# Nanobody designs against an alphaproteobacterial methyltransferase

The nanobody covered a surface of the target, a methyltransferase from Alphaproteobacteria, made up mainly of helices and their neighbouring loops. Hydrophobic side chains lay there among polar and charged ones.

Target sequence: MTGQNRSAAVMQRRRVAPDSLDYFPTPPFATRALCEFLSRGAPSLPLADMRVWEPACGELHMARALGEYFGDVRSSDVHRYGDHEVMDFLFFGGREPETDWIITNPPFVLAEHFIQTALTVAKGGVAMLLRGAFLEGQDRYAHLFERTPPDYVLQFTERVVMLEGRLIRAGEVDPFAEKGGTKASSATSYCWFVWLGGGFEWRDTRLRWIAPCRQRLERPGDYPDYAAVAADRPDDGQIDIADILGEAA

Starting nanobody: EVQLVESGGGVVQPGGSLRLSCAASGFDSRTFRDSWVRQAPGKGPEWVSAIFVYSGLTYYADSVKGRFTISRDNSKNTLYLQMNSLRPEDTALYYCAKDEVIPLGKRQYISSQGTLVTVSS

Every structure and every effect on binding came from computational prediction, and nothing was measured. Residues are numbered sequentially along each chain, without an antibody numbering scheme. Each replacement was made in the working design, the best nanobody so far, and judged against it.

## 1. Y54S

Y54S raised predicted affinity and entered the working design. The tyrosine had rested against target H143, and the much smaller serine kept that contact. Next door, binder S55 added packing to its hydrogen bond with target H113, so removing the ring may have let this loop settle more snugly.

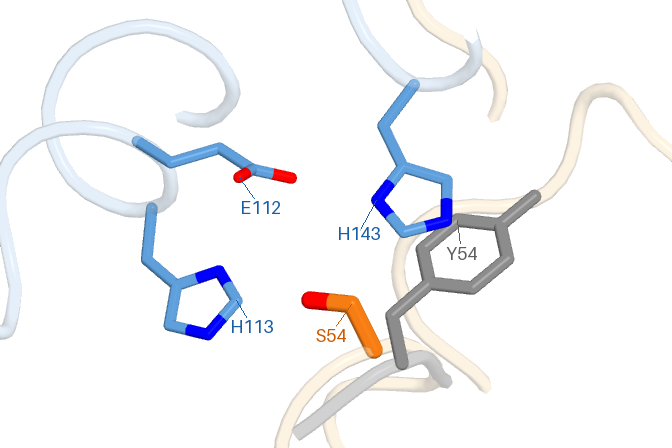
Y54S near target E112, H113 and H143, with the old side chain in gray, the new one in orange and target residues in blue. Here and below, any dashes link polar atoms that lie close in one sampled model; a bond that most other predictions lack is treated as absent in the text.

## 2. S55L

S55L caused a large predicted loss. Serine had both hydrogen-bonded to and packed against target H113, whereas the leucine design could not be placed reliably. A bulkier side chain with no hydroxyl probably suited this close polar contact poorly.

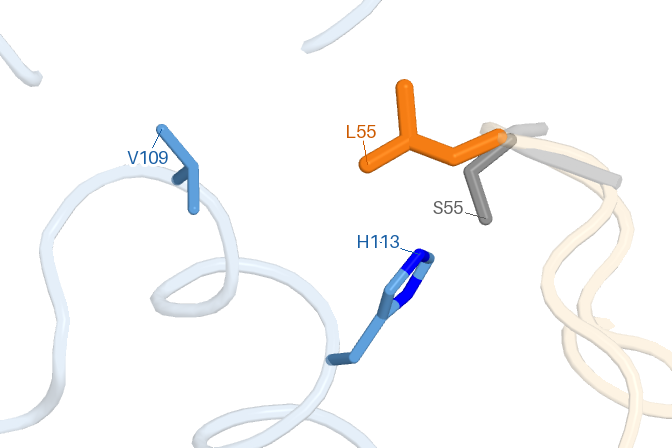
S55L laid onto the earlier design's pose, beside target V109 and H113.

## 3. S54E

S54E made a poorer predicted binder. Glutamate kept the packing against target H143 and added a hydrogen bond to it, but brought a negative charge near target E112. Binder S55 and R107 lost their packing against target H113 and T120, respectively. Repulsion and looser packing apparently outweighed the gains, which included a salt bridge from binder R30 to target E201.

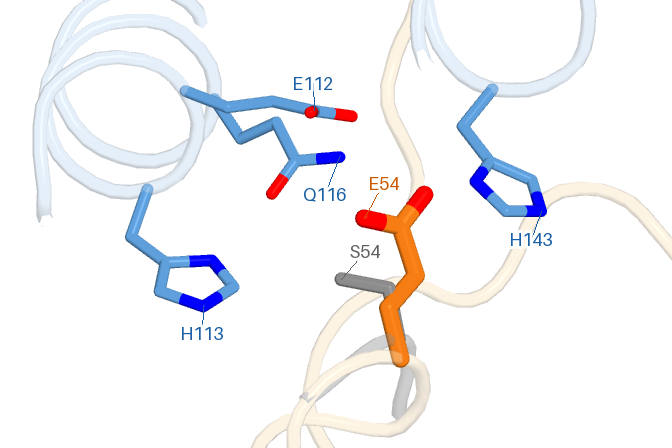
S54E near target E112, H113, Q116 and H143, with the old binder laid onto the new pose.

## 4. F52H

Predicted affinity was far lower with F52H. Phenylalanine had lain against target L90 and H113, and with histidine no dependable binding arrangement emerged. The smaller, more polar ring was presumably a poor substitute beside the leucine.

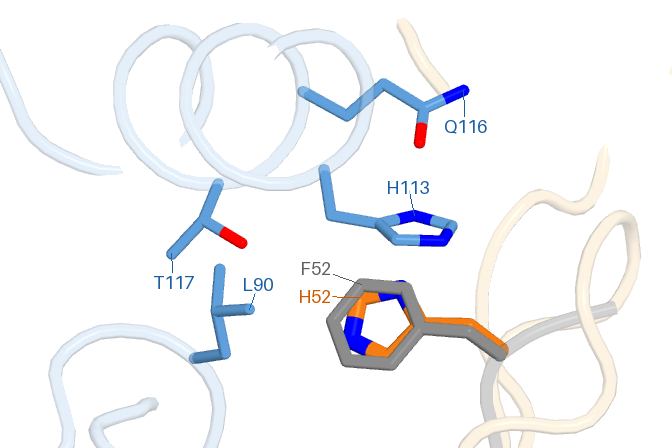
F52H with target L90, H113, Q116 and T117.

## 5. F32I

F32I produced a much poorer predicted binder. The ring had covered Q116 and T120 on a target helix, and without it the nanobody's position became uncertain. Isoleucine is also hydrophobic, which suggested that the ring's reach or flat shape mattered.

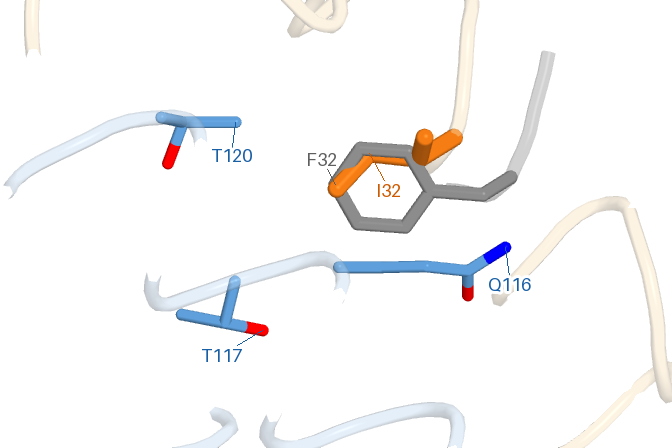
F32I with target Q116, T117 and T120.

## 6. F52S

F52S led to a large predicted loss. Serine removed the ring that had met target L90 and H113, leaving no trustworthy model of the complex. Together with F52H, this pointed to a need for a large nonpolar side chain.

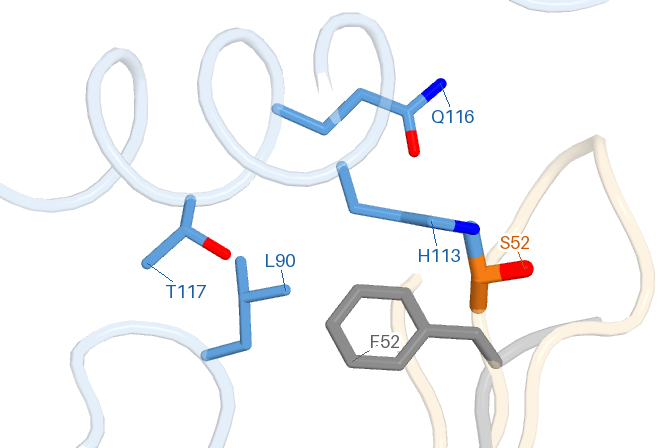
F52S beside target L90, H113, Q116 and T117.

## 7. R30N

R30N left predicted affinity about unchanged and was not kept. Arginine had leaned on target R147 despite their shared positive charge, and asparagine preserved the contact without the charge. Any relief of repulsion was evidently small or offset.

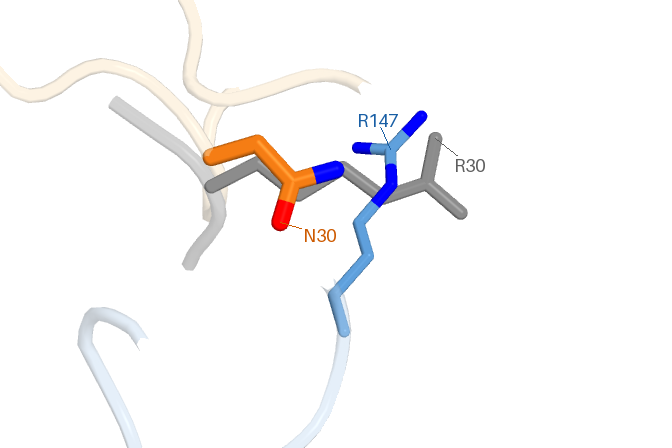
R30N next to target R147.

## 8. S55N

With S55N, predicted affinity fell sharply. Asparagine only grazed target H113, giving up serine's hydrogen bond and packing, and a new hydrogen bond from binder S54 to that histidine did not compensate. Since both leucine and polar asparagine fared badly, serine's small size probably mattered.

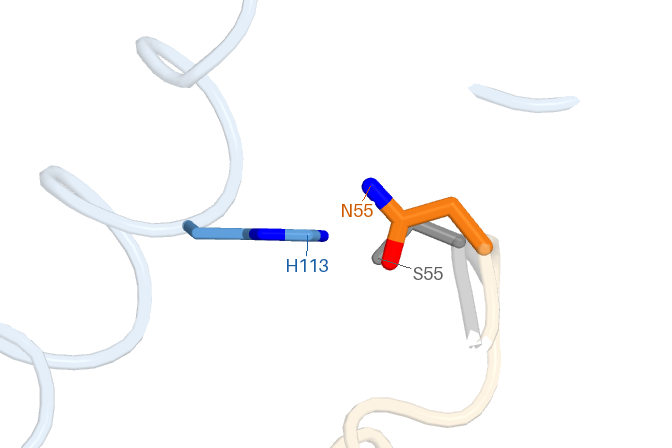
S55N next to target H113.

## 9. L104I

L104I gave a predicted gain and joined Y54S in the working design. Like leucine, isoleucine nestled among target L119, G125, W195, L196 and G197, but it exchanged contact with target A122 for K123 and V126. Branching nearer the backbone may have matched this largely hydrophobic site better.

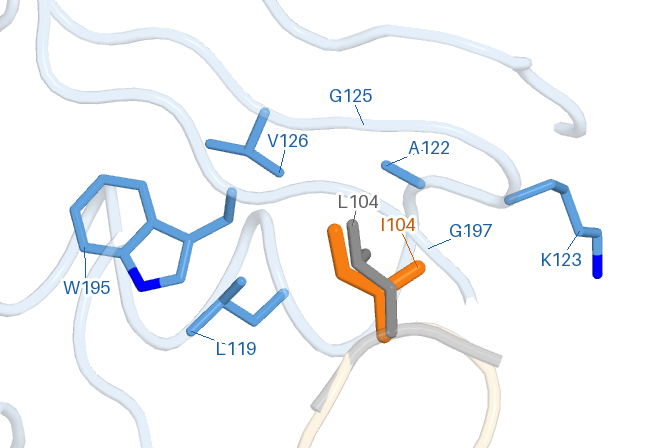
L104I among target L119, A122, K123, G125, V126, W195 and G197.

## 10. R33I

R33I lowered predicted affinity greatly. Arginine had donated a hydrogen bond to target T117, which an isoleucine side chain cannot do. The new design had no well-defined placement, so the lost bond remained only a possible cause.

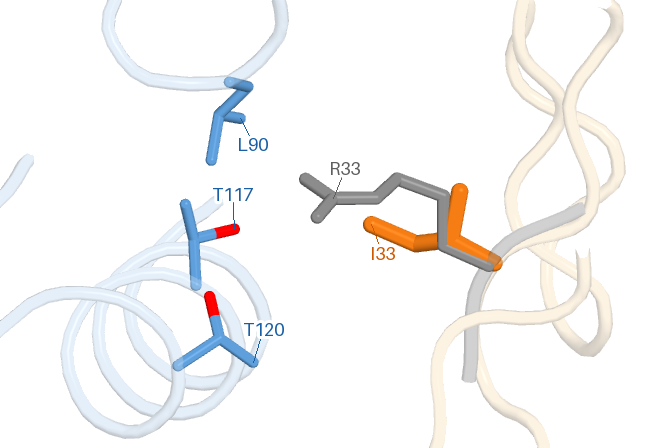
R33I laid onto the earlier design's pose, near target L90, T117 and T120.

## 11. R30N

R30N, now made in the design carrying L104I, brought a predicted loss. Asparagine traded arginine's packing against target R147 for a hydrogen bond, while binder R107 lost its packing against target T120. The same replacement had been neutral in design 7, and the reduced packing may explain the difference.

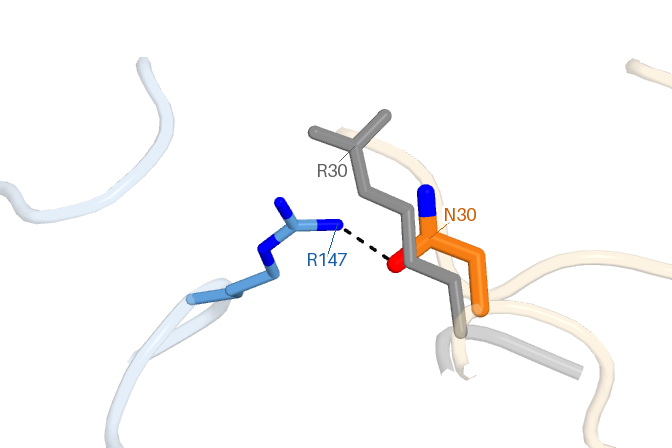
R30N shown with target R147.

## 12. R30W

R30W made no appreciable difference to predicted affinity, so arginine stayed. Tryptophan removed the like-charge pairing with target R147 and lay against both it and E146, while binder E100 formed a salt bridge to R147. The contacts did not explain why these changes brought no benefit.

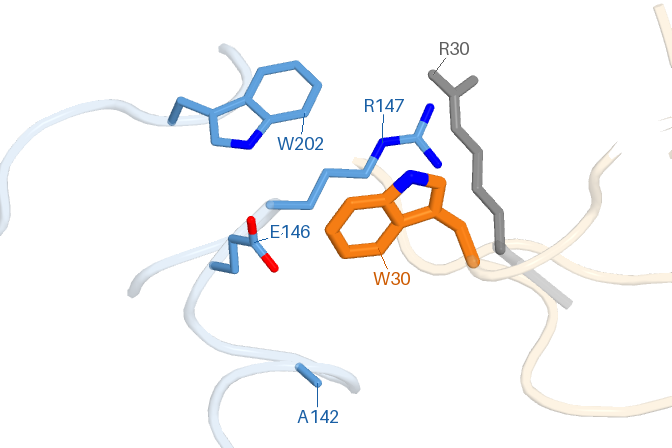
R30W with target A142, E146, R147 and W202.

## 13. L57T

The L57T design was a poorer predicted binder. Leucine had only brushed target L110 and H113, and threonine made no consistent contact. Binder S55 also lost its packing against target H113, suggesting that leucine helped position the loop.

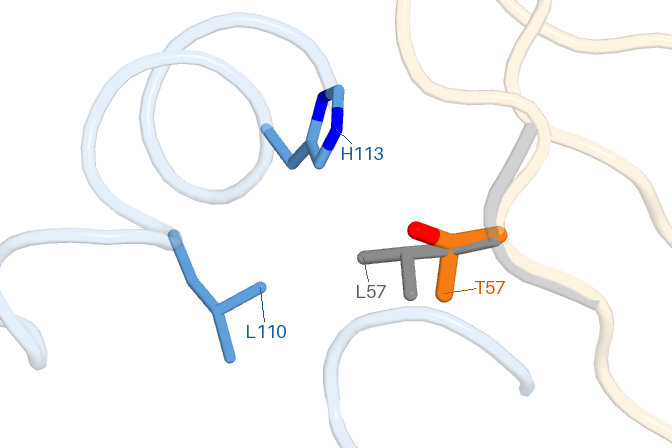
L57T near target L110 and H113.

## 14. P103R

P103R yielded a large predicted gain and was carried forward. Proline had sat against target F200, whereas arginine formed a salt bridge with target E201, despite the positive R203 nearby. Binder S54 gained a hydrogen bond to target E112, and binder V101 gained packing against target L119 and T120.

In exchange, binder R33 lost its hydrogen bond to target T117, and binder I104 its contacts with target V126 and W195. The salt bridge plausibly drove the gain, though freeing the backbone from proline may have contributed.

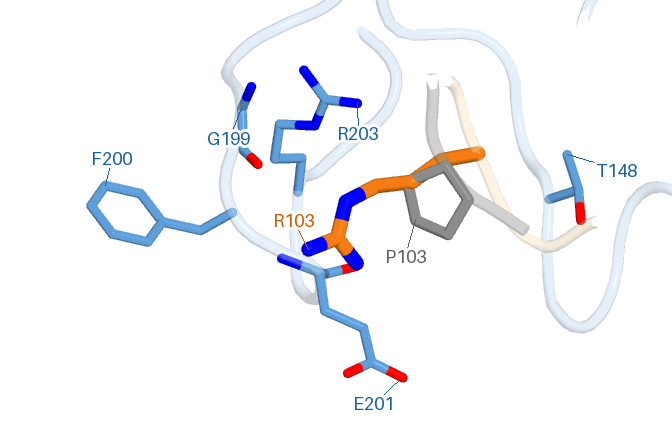
P103R with target T148, G199, F200, E201 and R203.

## 15. V101L

Predicted affinity was much lower after V101L. Valine had fitted against target Q116, L119 and T120; leucine kept only L119 of these and reached target T148. The backbone hydrogen bond from binder I102 to T148 disappeared, and binder I104 swapped target K123 for W195. The longer side chain probably displaced the loop, at a cost that new hydrogen bonds from binder R33 to target T117 and the L90 backbone did not repay.

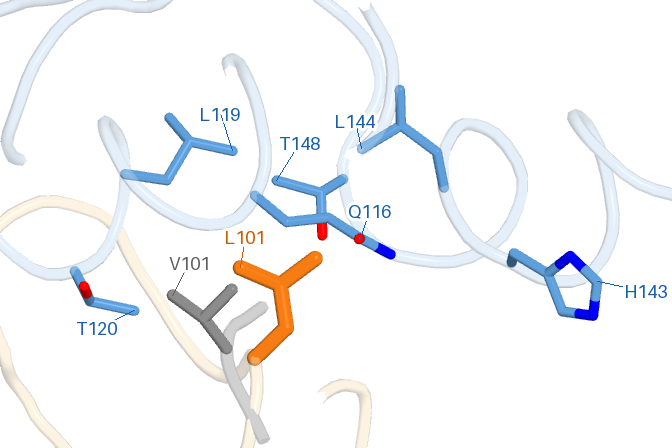
V101L among target Q116, L119, T120, H143, L144 and T148.

## The final design

The best design carried Y54S, L104I and P103R. It was a far better predicted binder than the starting nanobody, and its interface was modelled with confidence.

Final nanobody: EVQLVESGGGVVQPGGSLRLSCAASGFDSRTFRDSWVRQAPGKGPEWVSAIFVSSGLTYYADSVKGRFTISRDNSKNTLYLQMNSLRPEDTALYYCAKDEVIRIGKRQYISSQGTLVTVSS

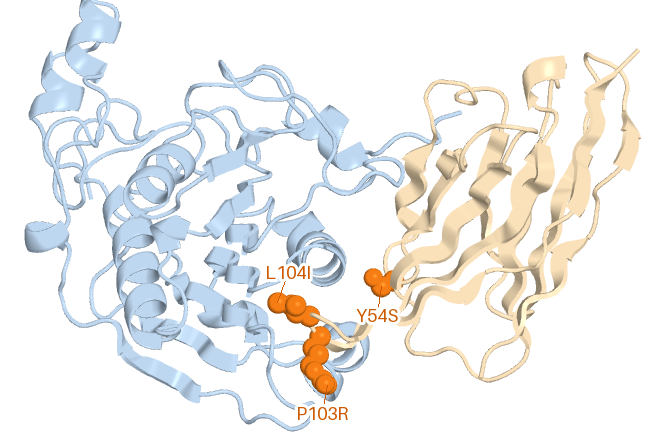
The whole final complex, with the target in pale blue, the binder in pale orange and the side chains changed by Y54S, L104I and P103R as orange spheres.

## What this target wants from a binder

The predictions favored phenylalanine at binder position 32, against target Q116 and T120, and at 52, against target L90 and H113. They favored small serines at 54 and 55, facing target E112, H113 and H143, with leucine kept at 57 and arginine at 33. In the binder's long loop, they preferred compact valine at 101, arginine at 103 to pair with target E201, and isoleucine at 104 in the hydrophobic site. Binder W47, A50 and Y59 covered target F91 but were never varied, and neither replacement tried at position 30 helped.

The predictions argued against polar side chains at 52, giving up the ring at 32, extra bulk at 55 or 101, and a negative charge at 54 beside target E112.